# Fitting a helical minibinder to an SRPBCC family protein

The surface that this binder covered was a broad, oily patch of helices and strands, rimmed by polar loops and charged side chains. It belonged to the target, an SRPBCC family protein from Bacteroidota. The 94-residue minibinder laid its first helix along the patch, while its second and third helices met the neighbouring surface.

Target sequence: MEINSEIIKPPYPVSIIMNYLSDINSLSRLIESHREEIDDNDLSSNINNINIEGNQITLDTDQGSIYVSLIDTASNKVTYKLNINNMKNLNEIIILFNSDPIANTLWLTINIDIPYVMGLMLKPKIKEFMNEINTRLSQSIE

Starting binder sequence: DKSRFESSLILMLRYILYLQKMWSSDKFNRMYDKFLDIQKKLDSGGDDDDDDDDSDELEEEFEELKKEFEESFDKLDEKVREEEEEEERRRRRR

Predicted structure:
């Protein structure tokens, strides 16, 4: 199942975002700096340990490991793979960050391998979430 | 400026952590198994010749399961809104 976000037009160069995503160490530092904020929630898995090796971040949680892998980088497309333990029959999610530097736009693509009928229900919820991300990314940042 | 982008990445991570916990629950796994069962029945092309009544019952089961699924995700949406409201209050105090 493939889900595309609406087009995002940030008020800053998209290359800033794409360069940030092309370095997995940037993502690792970000997660580490927000660790306590993330872990103060009973409704979510708690992160017990964070490790990085090559282009993979391993998040050890009380529900199992999450592997965040940077699997491809190109000037206009950065691809991440998520492997999530304890999600029955949904072990892999692919997230693509796509850009057009001439139009100064970006959009997200999410690929999930799940049963078709379940995809019919997930798709609207994931699109709602992507619209929230689009709103945040489209706002001016001082 | 990366601050909105960085907060968006953290929001995505929080959503992933919520999904991991929700998906690990017995309730969600039973829901998932029911979806697989419904999908298998649909893929068989209605090889049950007891036609319209079975189809109506399957549609009712699907709609009930869809409602349960949506309720589970409504908890995630509510939590995201609560975190946004808390972050907004913190920003105004700064």
């Amino acid at each position: 199942m493939e889900i595309n976000s609406e087009i995002i037009k940030p008020p800053y160069p998209v290359s800033i975002i794409m360069n940030y995503l092309s370095d997995i160490n940037s993502l690792s530092r970000l997660i580490e700096s927000h660790r306590e904020e993330i872990d103060d929630n009973d409704l979510s898995s708690n992160i017990n340990n964070i490790n990085i090796e090559g282009n993979q971040i391993t998040l050890d949680t009380d529900q199992g490991s999450i592997y965040v892998s940077l699997i491809d980088t190109a000037s206009n497309k950065v691809t991440y793979k998520l492997n999530i333990n304890n999600m029955k029959n949904l072990n892999e999610i692919i997230i693509l960050f796509n850009s057009d530097p001439i139009a100064n736009t970006l959009w997200l693509t999410i690929n999930i391998d799940i049963p078709y009928v379940m995809g019919l229900m997930l798709k609207p919820k994931i699109k709602e979430f992507m619209n929230e991300i689009n709103t945040r990314l489209s706002q001016s940042i001082e | 400026d990366k601050s909105r982008f960085e907060s968006s990445l953290i929001l995505m991570l929080r959503y992933i952590l919520y999904l991991q916990k929700m998906w690990s629950s017995d309730k969600f796994n039973r829901m998932y198994d029911k979806f697989l069962d419904i999908q298998k029945k649909l893929d068989s092309g209605g090889d049950d010749d007891d036609d319209d009544d079975d189809s109506d019952e399957l549609e009712e089961e699907f709609e009930e399961l869809k409602k349960e699924f949506e309720e589970s995700f409504d908890k995630l949406d509510e939590k995201v809104r609560e975190e946004e409201e808390e972050e907004e209050r913190r920003r105004r105090r700064r």

All structures and outcomes here were computed, and none was measured in an experiment. A script chose the changes, and each variant was compared with the parent sequence, meaning the best design up to that point.

## 1. Q20L, K21H and K66R

Consider Q20L, K21H and K66R, which together worsened predicted binding. Binder Gln20 had hydrogen-bonded to target Ser45, Thr61 and the backbones of Gly64 and Asn85. Leucine's side chain cannot form such bonds, and it met target Leu82 and Ile93 as the binder shifted. His21 lost lysine's bond to the target's Asp42 backbone, while Arg66 stayed against target Met121. The missing bonds plausibly mattered, but no change was isolated.

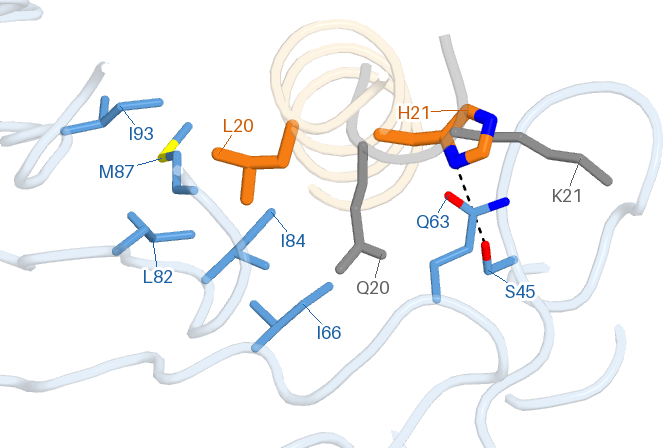
Q20L and K21H, with old side chains gray, new ones orange, and target residues, including Ser45, Gln63 and Leu82, blue. Dashes in these pictures mark polar contacts in a single prediction; the text goes by what most predictions agree on, which may be fewer bonds.

## 2. L42I

For the L42I variant, the binding prediction was parity with the parent sequence. Binder Leu42 had only grazed target Val117, and isoleucine made no lasting contact, so there was apparently little to lose. Leucine stayed.

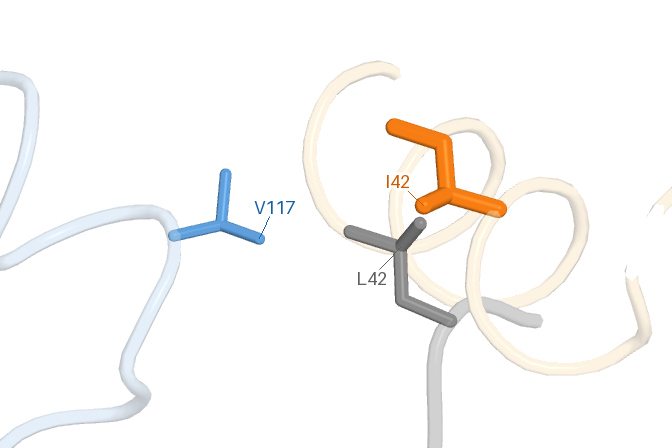
L42I beside target Val117.

## 3. K21M

With K21M present, the binder's modelled hold stayed about the same. Methionine gave up the hydrogen bond to the target's Asp42 backbone and lay against Leu43, Ser44 and Gln63. That bond seemed dispensable, or else the new packing offset its loss. The change was not kept.

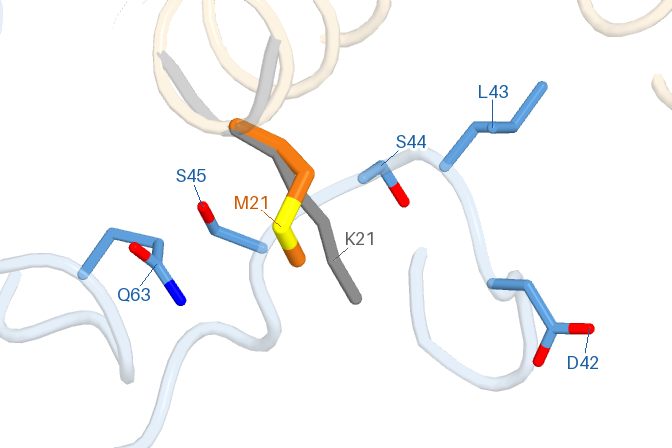
K21M with target Asp42, Leu43, Ser44 and Gln63.

## 4. Q20G

Consider Q20G, which weakened predicted binding. Glycine lost all of glutamine's side-chain hydrogen bonds and only brushed target Ile84 and Met87, and the binder shifted again. This single change suggested that Gln20 helped fix the first helix in place, both by filling space and by satisfying polar groups.

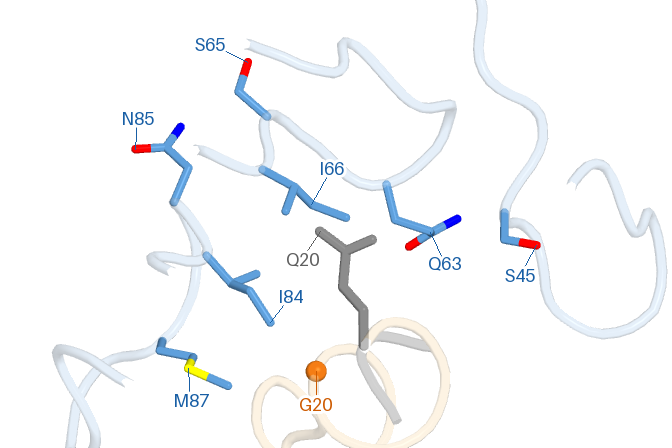
Q20G with target Ser45, Gln63, Ile84 and Asn85.

## 5. K2R, L17M and N29Q

For the variant carrying K2R, L17M and N29Q, the result was a predicted gain in binding. Binder Leu17 had touched target Ser45 and Ile47. The longer, more flexible methionine also reached Ile38, Asn46 and Thr61, although the backbone bonds to Ser45 disappeared. Gln29 rested against target Lys88, which asparagine had scarcely reached, and Arg2 kept contact with target Tyr20 but not Ile16.

Extra reach may have helped, though the credit could not be divided. All three changes entered the parent sequence.

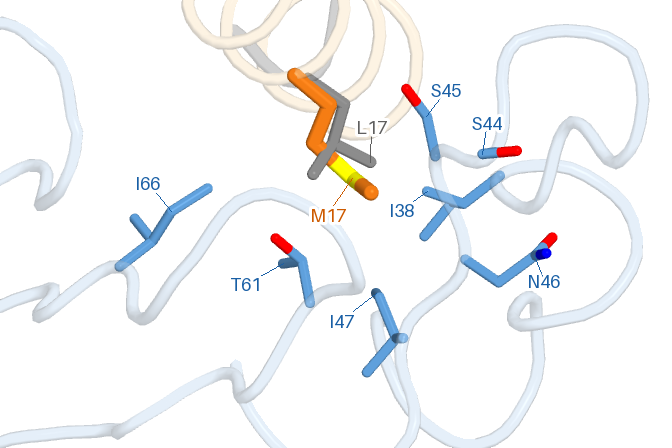
L17M with target Ile38, Ser45, Asn46, Ile47 and Thr61.

## 6. L36V

With L36V in place, the predicted grip held steady. Binder Leu36 had leaned on target Pro115, which the shorter valine hardly met. Close packing there appeared to add little, and the parent sequence stood.

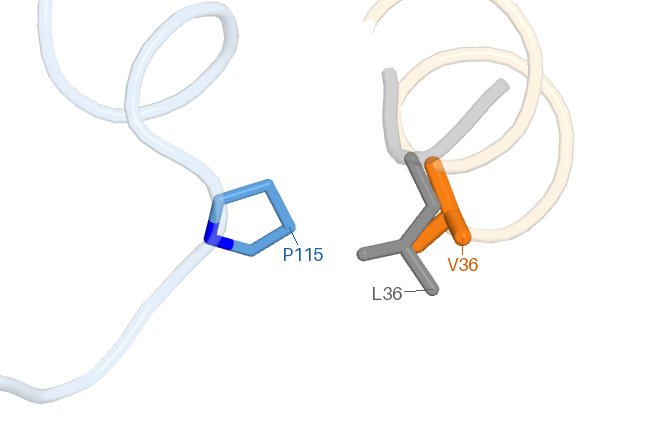
L36V beside target Pro115.

## 7. W23F

Consider W23F, which worsened modelled binding. Binder Trp23 had nestled among target Met87, Leu90, Ile114 and Met118 and hydrogen-bonded to the Lys88 backbone. Phenylalanine retained only Met87 and Leu90. Its smaller ring has no NH to donate, so the site probably valued tryptophan's breadth, its hydrogen bond, or both.

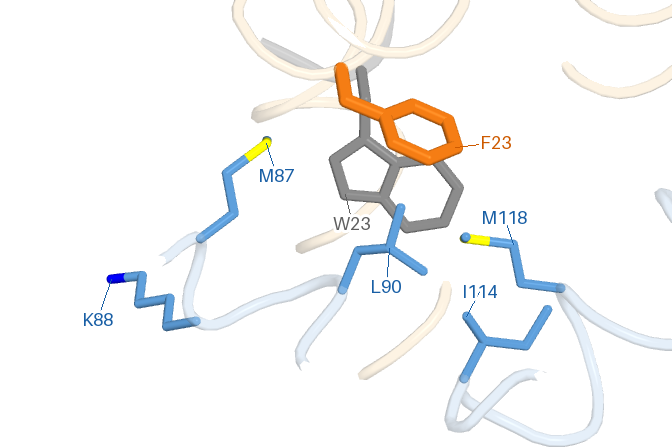
W23F with target Met87, Lys88, Leu90, Ile114 and Met118.

## 8. E87D

Computed binding for the E87D variant came out level with the parent sequence. Both glutamate and aspartate sat against target Glu37, so shortening the binder's side chain left two negative charges close together. Glutamate was retained.

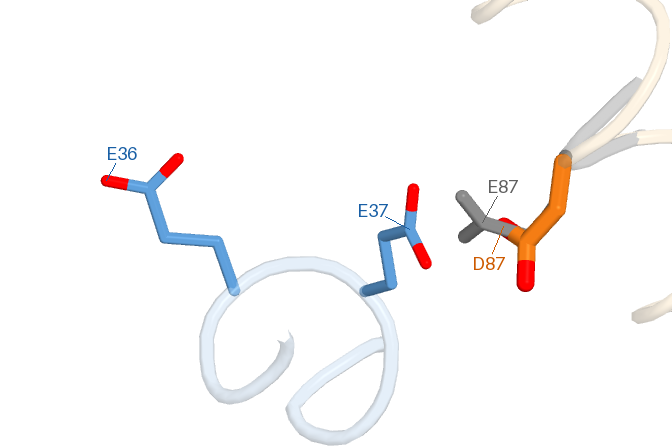
E87D with target Glu36 and Glu37.

## 9. D1N, E6H and S24D

With D1N, E6H and S24D present, the expected hold was essentially unchanged. Binder position 1 lost a backbone hydrogen bond to target Glu142. His6 added target Tyr20 to the existing Leu30 contact, and Asp24 touched target Asn86 as serine had. The effects were either small or cancelled out, and none of the changes was carried forward.

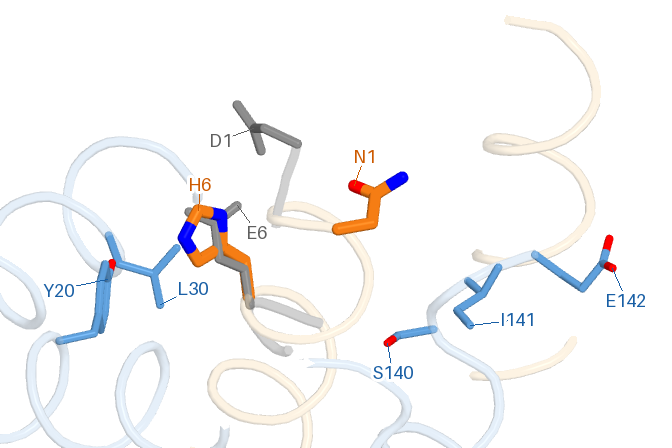
E6H and D1N with target Tyr20, Leu30, Ile141 and Glu142.

## 10. Y18N

Consider Y18N, which improved predicted binding. Binder Tyr18 had hydrogen-bonded to target Asp40 and pressed against Asp40 and Leu43, whereas asparagine only skimmed Ser45. These local contacts did not explain the gain.

Elsewhere, binder Arg2 gained a salt bridge to target Glu37, binder Glu83 met target Leu43, and binder Glu87 bonded to target His34. Removing the bulky ring may have let this rim settle differently. Y18N joined the parent sequence.

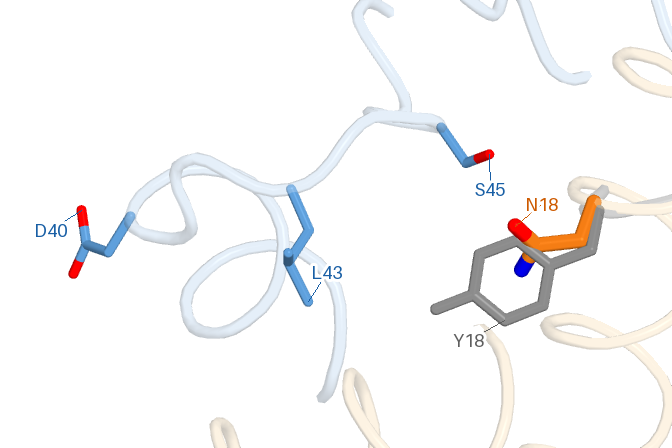
Y18N with target Asp40, Leu43 and Ser45.

## 11. Y15D

For the Y15D variant, the result was a large loss in predicted binding. Binder Tyr15 had lain against target Phe129. Aspartate still touched that ring and even formed a salt bridge with target Arg136. The likely problem was a charge replacing an aromatic ring on an oily surface, since a carboxylate pays heavily for shedding its water.

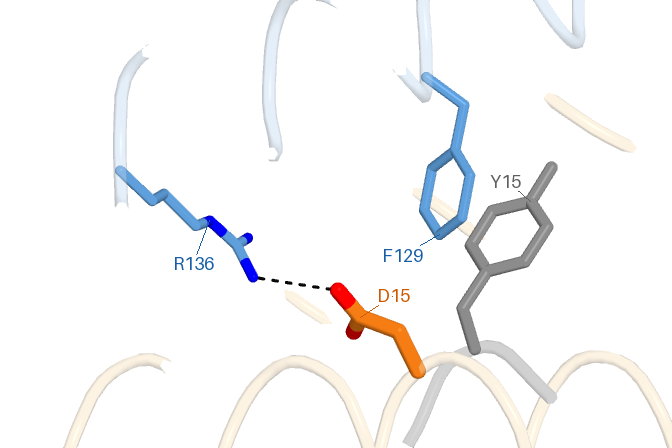
Y15D with target Phe129 and Arg136.

## 12. F5L, W23F and D26K

With F5L, W23F and D26K together, the modelled hold loosened greatly, and the binder shifted. Leu5 kept target Ile17 and Tyr20 but lost Leu21 and Leu137. Phe23 left tryptophan's partners for target Ile84 and Asn91, while binder position 26 made no stable contact in either form. W23F had already hurt alone, making it a likely contributor, but this variant could not apportion the damage.

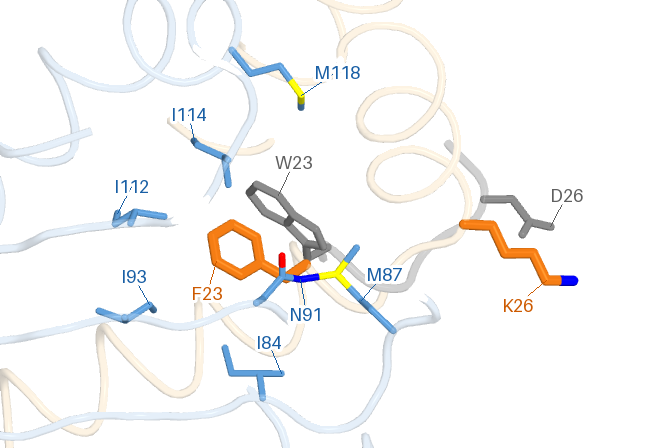
W23F and D26K with target Ile84, Met87, Asn91 and Met118.

## 13. L19M, R81V and R94Y

Consider L19M, R81V and R94Y, which jointly weakened predicted binding. Met19 touched target Met87 just as leucine had, Val81 lost a faint contact with target Glu132, and binder position 94 stayed out of the interface. Elsewhere, binder Arg4 lost its hydrogen bond to target Gln139. The contacts offered no clear cause.

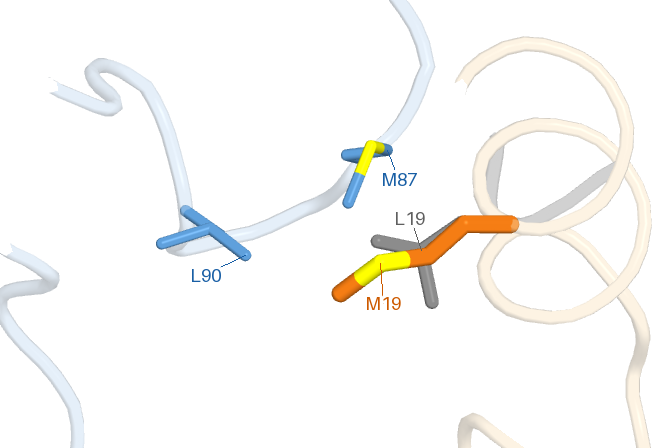
L19M with target Met87 and Leu90.

## 14. F5L

For F5L alone, computed binding was on a par with the parent sequence. Leucine again kept target Ile17 and Tyr20 while losing Leu21 and Leu137. A smaller hydrophobic side chain apparently sufficed, so F5L by itself did not account for variant 12. Phenylalanine stayed.

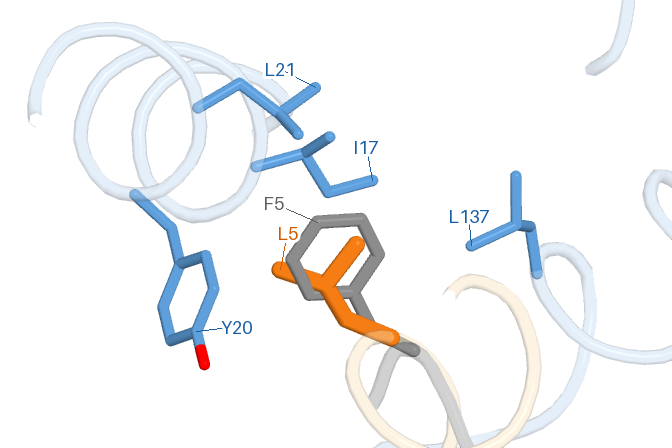
F5L with target Ile17, Tyr20, Leu21 and Leu137.

## 15. Q20G

With Q20G placed in the updated parent sequence, the predicted hold loosened. Hydrogen bonds to target Thr61, Gly64 and Asn85 vanished, along with packing against Gln63 and Ile66. Seeing a loss in two backgrounds strengthened the inference that glutamine's own contacts mattered.

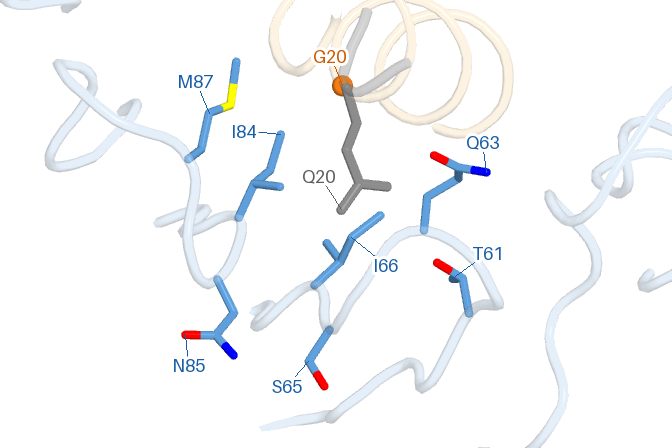
Q20G with target Thr61, Gln63, Ile66 and Asn85.

## 16. L11Q

Consider L11Q, which left predicted binding much as it was. Binder Leu11 had touched target Phe129, Glu132, Ile133 and Arg136, and glutamine kept the last two. This partly charged neighbourhood seemed able to accommodate a neutral polar side chain. The change was not adopted.

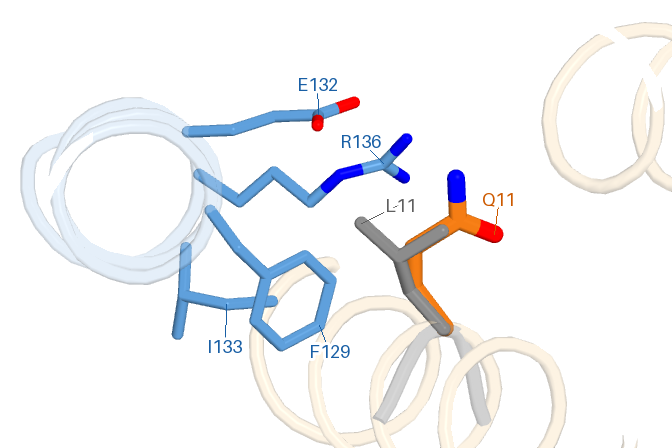
L11Q with target Phe129, Glu132, Ile133 and Arg136.

## 17. E84K

For the E84K variant, the result was a predicted loss of binding relative to the parent sequence. Binder Glu84 had formed a salt bridge with target Arg136, which lysine only grazed. Replacing an attractive pair with two positive charges was the probable cost.

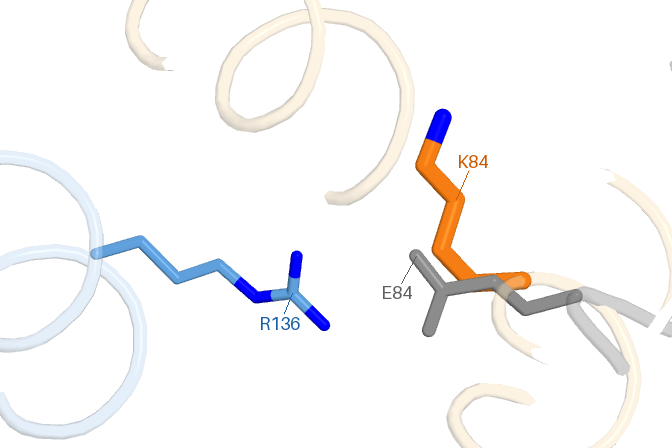
E84K beside target Arg136.

## The final design

The best design was variant 10, which carried K2R, L17M, Y18N and N29Q. It was predicted to bind far better than the starting design, and its interface was modelled with confidence.

Final binder sequence: DRSRFESSLILMLRYIMNLQKMWSSDKFQRMYDKFLDIQKKLDSGGDDDDDDDDSDELEEEFEELKKEFEESFDKLDEKVREEEEEEERRRRRR

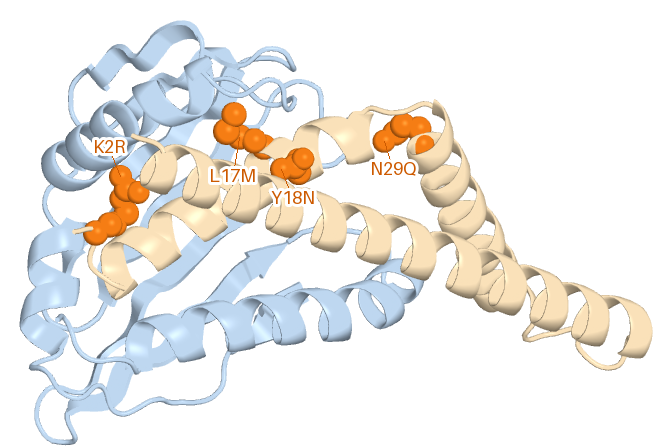
The final complex, with the target pale blue, the binder pale orange, and side chains that differ from the start as orange spheres.

## What this target wants from a binder

The predictions favored a first helix with a hydrophobic face and a few well-placed hydrogen bonds. Single changes pointed to binder Tyr15, an aromatic ring against target Phe129; Gln20, a long neutral amide reaching target Thr61 and nearby backbone; and Trp23, a broad ring bonded to the target's Lys88 backbone. On the third helix, they favored an acid at position 84, opposite target Arg136.

Binder Leu9, Met12 and Ile16 covered more of the oily patch, while Phe35 and Phe69 lay against target Met118 and Met121, although none of these binder positions was varied. At the rim, the predictions preferred a small asparagine to tyrosine at binder position 18. Arg2, Met17 and Gln29 were favored as a group and never separated. Binder positions 5, 11, 21, 36, 42 and 87 each tolerated the single change tried there.

The changes to avoid, by these predictions, were removing the side chain of Gln20, shrinking Trp23, reversing the charge of Glu84 and, most of all, replacing Tyr15 with aspartate.